# Changing a nanobody against serine acetyltransferase

The target is serine acetyltransferase from Bacillota.

Target sequence: MKKGVTIYHHGSIIINGDARIGQNCTLHGMNCIGNNGKSFAAPIIGDNVDIGVGAKIIGAVRVGNNVKIGANAVVFKDVPSNCTVVGNPMRIIQH

Starting nanobody, numbered sequentially along the chain: QVQLQESGGGTVQPGGSLKLSCSAAPEFIRRLEKMGWFRQAPGQEREFVAGINLDSGNLYYADSVKGRFTISRDNAMNAVYLQMNSVKAEDTAVYYCAAMKKPTDRSERPEIDYWGQGTQVTVSS

Predicted structure:
Amino acid sequence: MKKGVTIYHHGSIIINGDARIGQNCTLHGMNCIGNNGKSFAAPIIGDNVDIGVGAKIIGAVRVGNNVKIGANAVVFKDVPSNCTVVGNPMRIIQH
Amino acid sequence: QVQLQESGGGTVQPGGSLKLSCSAAPEFIRRLEKMGWFRQAPGQEREFVAGINLDSGNLYYADSVKGRFTISRDNAMNAVYLQMNSVKAEDTAVYYCAAMKKPTDRSERPEIDYWGQGTQVTVSS
Repeated sequence: MKKGVTIYHHGSIIINGDARIGQNCTLHGMNCIGNNGKSFAAPIIGDNVDIGVGAKIIGAVRVGNNVKIGANAVVFKDVPSNCTVVGNPMRIIQH
Repeated sequence: QVQLQESGGGTVQPGGSLKLSCSAAPEFIRRLEKMGWFRQAPGQEREFVAGINLDSGNLYYADSVKGRFTISRDNAMNAVYLQMNSVKAEDTAVYYCAAMKKPTDRSERPEIDYWGQGTQVTVSS
């Protein structure tokens, strides 16, 4: 089981310049927030979002406030506020 | 009602070139964040082609057109162009200009807000 971090040289975080990210968000590394090749719309992410290592947020999606995105989760649908998202394909766990 | 106006469609031979234009009133364009192109072939879903952020200049391309199509804008900031080079039969479609308004806050969904009427491009053998 992965315990230590896979040392990617810089813990790559790739964010499309048109993506919008709210306050107090945490990106744990190996993240991509960007376009899905299906539109020119980019993600919009609310406040207090915790983005687990390896998680990706792709396409014309709205992620609400106070969301936890699990490690390696792939977000490709809108996520309401106060939810946890896990897996690929993504599953939303409302609180 | 302000509309996006496409022009430049027509028939082109495989391997040839064609340039599409999308224009709108200056007041309308100032309220837009992005403009671009989608296309729809008969019996198919509308698919993304290319886009440009009007402020930053960020460019977006579908994989199927990278290296062949180029999106650009008029220096007067009233039009966006799609230069189609090395066209293929699969590029035959109605091409729609599309636009996304500037967001007023971060609560809005990212979506295409405006569509043109479409212009036909036919790649004939």

All structures and binding outcomes here are computed, and none has been measured in an experiment.

## Candidate 1: P103I and E108L

Together, P103I and E108L tighten the binder's predicted hold on the target relative to the starting design. Both lie in CDR3, the third binding loop. Proline 103 rests against target R20, whereas isoleucine meets target I44, a natural hydrophobic partner. Position 108 only grazes target I44 and R62 before and after, and binder F38 loses its contact with target S39. The isoleucine pairing may explain the gain, but neither change is tested alone. Both carry forward into the current lead.

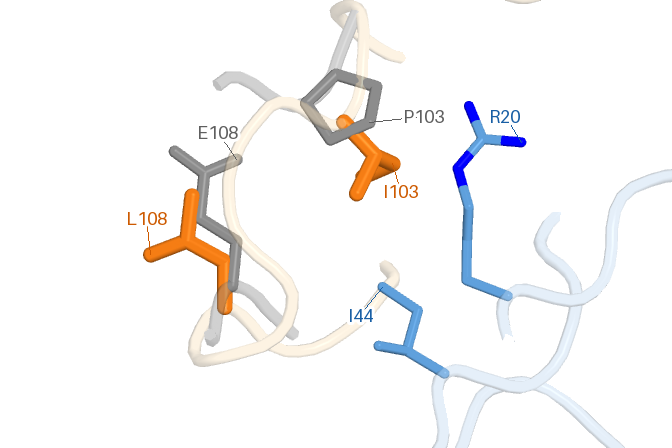
P103I and E108L near target R20 and I44, with old side chains gray, new ones orange and target residues blue. Here and below, any dashes link polar atoms that lie close in one sampled model; the text follows the consensus of the predictions, so the two can differ.

## Candidate 2: R109H

With R109H, predicted affinity worsens. This CDR3 arginine forms a salt bridge with target D78 and a hydrogen bond to the backbone of target A60. Histidine instead hydrogen-bonds to D78 and leans on target R62. Shorter and mostly uncharged, it probably cannot replace arginine's reach and charge. The current lead keeps R109.

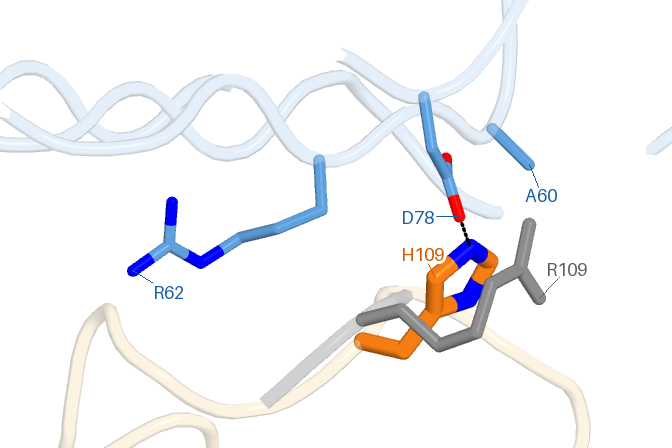
R109H beside target A60, R62 and D78.

## Candidate 3: M100Q and L108E

M100Q and L108E leave a binder predicted to be about as good as the current lead. In CDR3, glutamine 100 lies against target A41 just as methionine does, and the restored glutamate 108 stays at the fringe. Binder I103 adds a contact with target R20. Both changes seem tolerated, though opposing effects could cancel. Neither is kept.

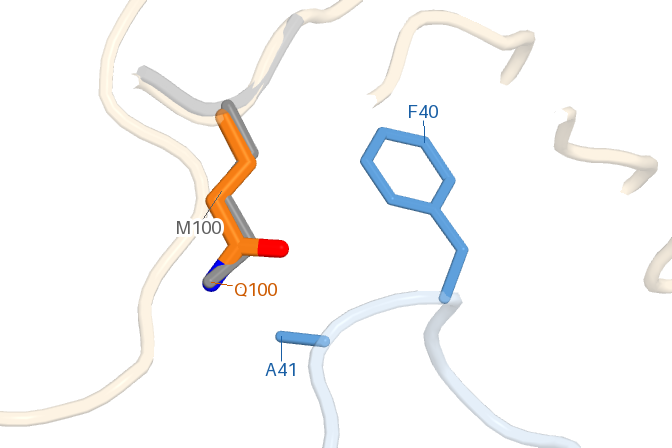
M100Q beside target F40 and A41.

## Candidate 4: G36M and L108G

Swapping in G36M and L108G is expected to give a far weaker binder. In the current lead, G36 of CDR1 lightly touches target F40, and L108 skims target I44 and R62. The candidate cannot be placed reliably on the target, so its contacts are unknown. Methionine may crowd the space near F40, or glycine may make CDR3 too flexible. Both changes are dropped.

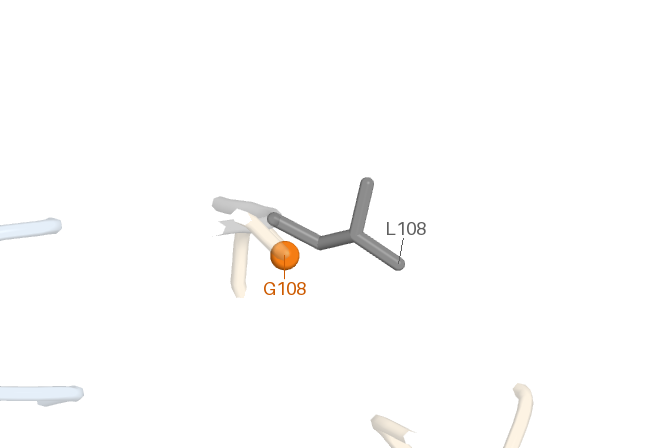
L108G, with no target residue close enough to be drawn.

## Candidate 5: I103L and S107D

With I103L and S107D, the nanobody is modelled to bind more loosely. Leucine 103 still meets target I44, while position 107 in CDR3 trades a backbone hydrogen bond to target R62 for a salt bridge with it. However, binder R106 loses its packing against target R20, G22 and I44. A new charge pair may not repay what a neighbouring residue loses. The current lead stands.

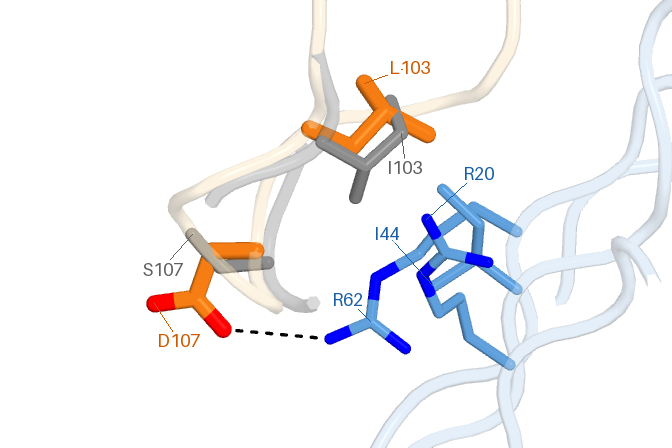
I103L and S107D near target R20, I44 and R62.

## Candidate 6: M100E and L108G

M100E and L108G leave the predicted hold much looser. Where methionine sits against target A41, glutamate only brushes A41 and neighbouring F40. Position 108 remains marginal as glycine. A charge beside these nonpolar target residues could be costly, but L108G also appears in candidate 4, so added loop flexibility is another suspect. Neither change is retained.

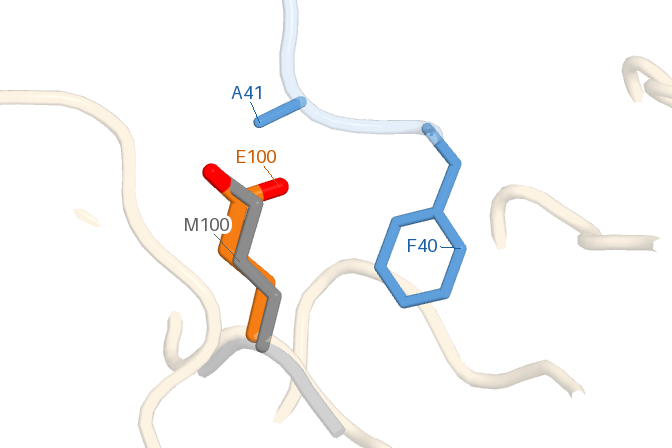
M100E beside target F40 and A41.

## Candidate 7: G36L and P110M

After G36L and P110M, computed affinity worsens sharply, and no dependable bound arrangement emerges. In the current lead, P110 of CDR3 nestles among target A42, I44, A60, V61 and R62. Replacing its compact, rigid ring could spoil both that fit and the loop's shape, while leucine 36 adds bulk near target F40. The two effects cannot be separated, and both changes are discarded.

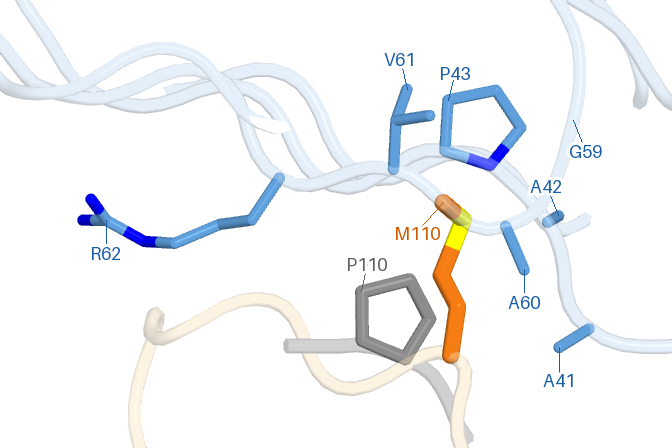
P110M, laid onto the earlier design's pose, near target A42, A60, V61 and R62.

## Candidate 8: N58R

N58R makes the nanobody a stronger predicted binder. In CDR2, asparagine's hydrogen bond to target D18 becomes a salt bridge, and arginine also lies against target G17. Elsewhere, binder F38 regains target S39, binder N53 loses its packing against D18, and binder E33 comes near that same negative residue. The added positive charge plausibly suits D18 well enough to outweigh these costs. N58R joins the current lead.

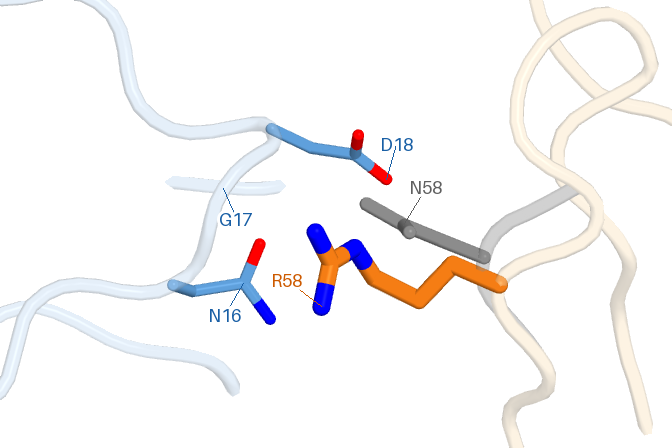
N58R beside target N16, G17 and D18.

## Candidate 9: M100Q and R106L

Introducing M100Q and R106L is expected to strengthen binding. Glutamine preserves the contact with target A41. At 106 in CDR3, leucine keeps the packing against target R20 and I44 and the backbone hydrogen bond to target R62, but gives up target G22 and a salt bridge with target D47. A neutral, hydrophobic side chain may fit better between R20 and I44, although this pair alone cannot assign the credit. Both changes carry forward.

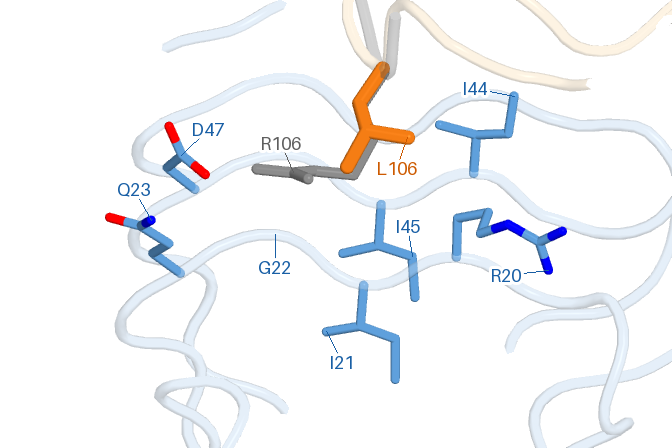
R106L near target R20, G22, I44 and D47.

## Candidate 10: L106R

With L106R, the nanobody is predicted to bind more loosely than the current lead. Arginine recovers the contact with target G22 and the salt bridge to target D47, but brings its positive charge close to target K2. Repulsion, or the cost of stripping water from arginine, may outweigh the bridge. Because Q100 stays in place, this reversal isolates position 106 and favors leucine, which is kept.

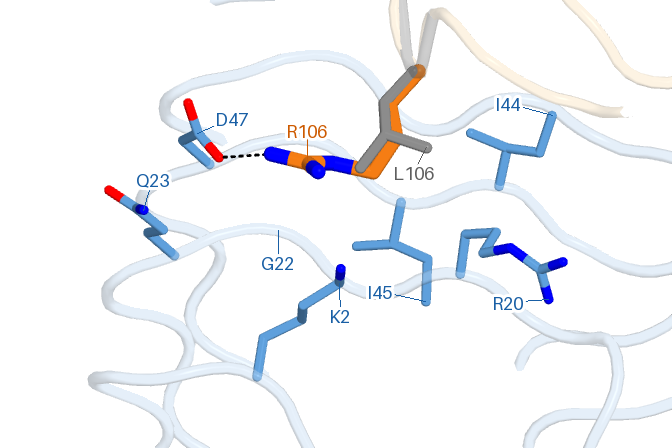
L106R near target K2, R20, G22, I44 and D47.

## Candidate 11: G36V and N53R

G36V and N53R greatly loosen the modelled hold, leaving no trustworthy complex to inspect. In the current lead, N53 of CDR2 hydrogen-bonds to target D18, which already pairs with binder K34 and R58. Another long, positive side chain might overcrowd that cluster, and valine 36 might obstruct target F40. Either could be responsible, and neither is adopted.

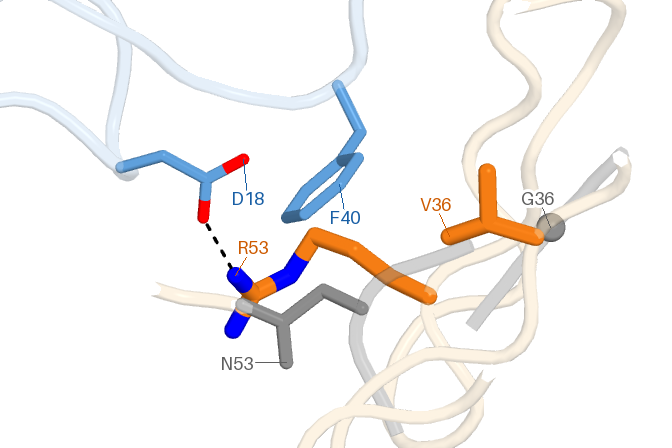
N53R and G36V near target D18 and F40.

## Candidate 12: G36E

With G36E alone, predicted affinity falls steeply. Glycine makes only light contact with target F40, yet the glutamate variant has no reliable placement. Methionine, leucine and valine here also accompany large losses, though each comes with a second change. Lack of room is an inference that fits all four better than charge alone does. The current lead keeps G36.

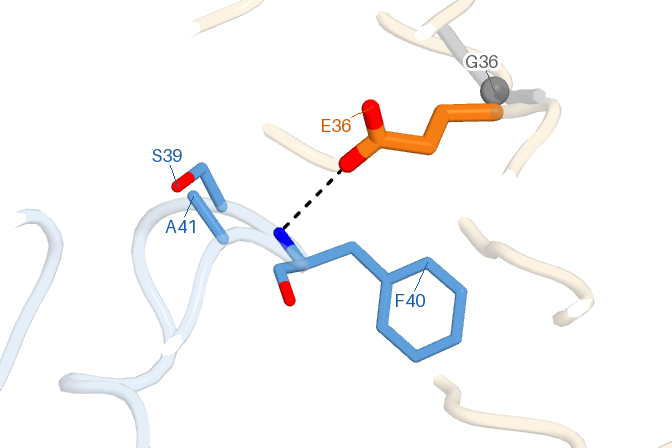
G36E beside target S39, F40 and A41.

## Candidate 13: E111Y

E111Y leaves a far weaker predicted binder. This CDR3 glutamate scarcely reaches target A41, and the tyrosine variant yields no convincing bound structure. So slight a contact does not explain the loss, and an effect on loop shape is only a possibility. E111 stays.

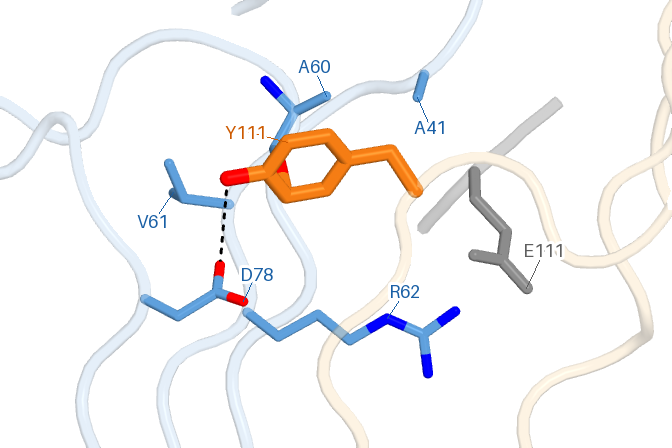
E111Y near target A41, A60, V61, R62 and D78.

## Candidate 14: G51F and L106F

Swapping in G51F and L106F is expected to weaken binding greatly. In the current lead, G51 of CDR2 just reaches target F40, while L106 lies against target R20 and I44. The candidate's placement is too uncertain to give contacts. A ring replacing glycine near F40 suggests crowding, but this pair cannot exclude a cost at 106. The current lead is unchanged.

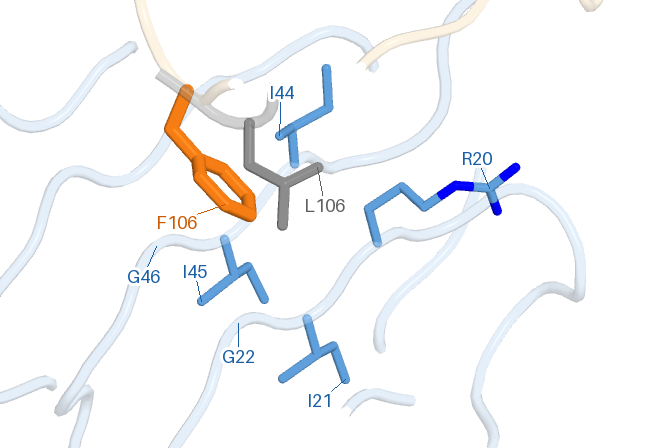
L106F near target R20, I21, G22 and I44.

## Candidate 15: K34L

With K34L, the nanobody is modelled to bind far more loosely. This CDR1 lysine lies against target D18 and F40, forms a salt bridge with the former and hydrogen-bonds to the backbone of the latter. Leucine's side chain can supply neither polar interaction, which probably explains why no reliable complex emerges. K34 is retained.

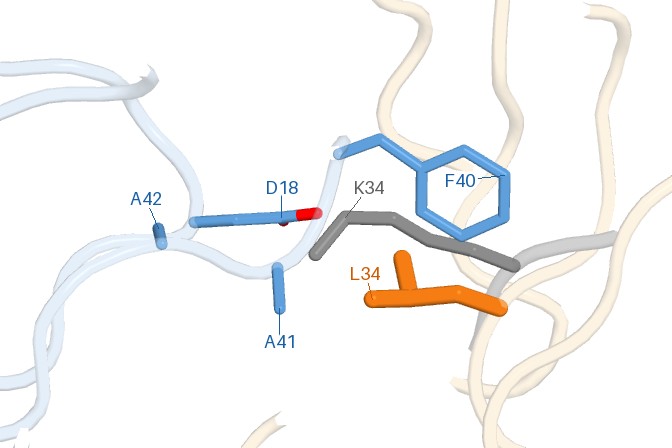
K34L beside target D18, F40, A41 and A42.

## Candidate 16: L106F

L106F alone leaves the predicted hold about as it was. Phenylalanine preserves leucine's contacts and adds target K2, I21 and G22, while binder R109 gains packing against target R62. The broader contact brings no clear benefit, so L106 stays. This tolerance also points to G51F as the likely cause of the loss in candidate 14.

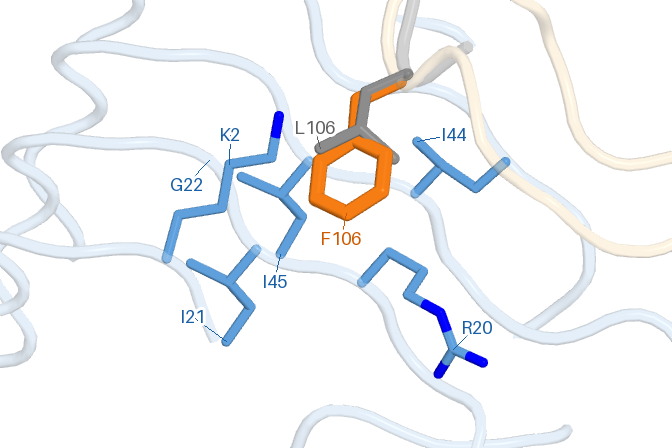
L106F near target K2, R20, I21, G22 and I44.

## The final design and what the target wants

The best design is candidate 9, which carries N58R, M100Q, P103I, R106L and E108L. It is predicted to bind far better than the starting nanobody, and its interface is modelled with confidence.

Final sequence: QVQLQESGGGTVQPGGSLKLSCSAAPEFIRRLEKMGWFRQAPGQEREFVAGINLDSGRLYYADSVKGRFTISRDNAMNAVYLQMNSVKAEDTAVYYCAAQKKITDLSLRPEIDYWGQGTQVTVSS

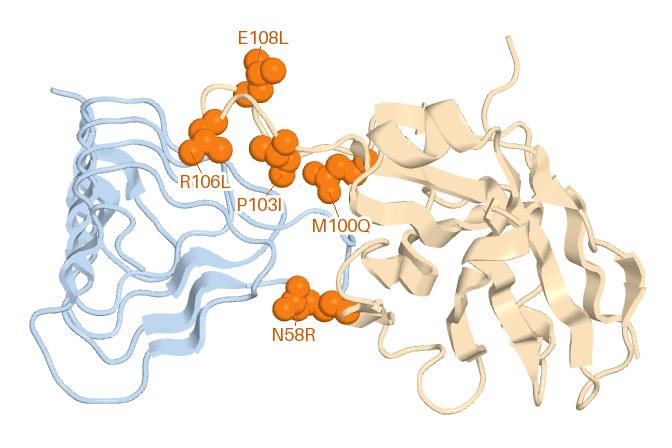
The whole final complex, with the target pale blue, the binder pale orange and side chains that differ from the start as orange spheres.

Around target F40, the predictions favor aromatic and nonpolar packing, supplied by binder F38 and F48 in the framework together with Y60, A98 and I112, none of which is varied here. They also favor leaving binder positions 36 and 51 as glycine, apparently to preserve room. At binder position 100, beside target A41, methionine or glutamine serves, while glutamate is suspect.

The acidic target residues D18 and D78 favor long, positive partners: binder K34 and R58 for the first, supported by hydrogen bonds from N53 and Y60, and binder R109 for the second. Near target I44 and R20, the preference is hydrophobic, with I103 and either leucine or phenylalanine at 106 on the binder. Binder P110 fills the adjoining patch.

The predictions argue against enlarging the binder's glycines near target F40, removing the charge at binder 34 or 109, and placing arginine at 106 or tyrosine at 111. Binder changes L108G, N53R and P110M also deserve caution, though each appears only in a pair. An extra salt bridge or a wider contact does not by itself improve predicted binding, so each must be judged with its surroundings.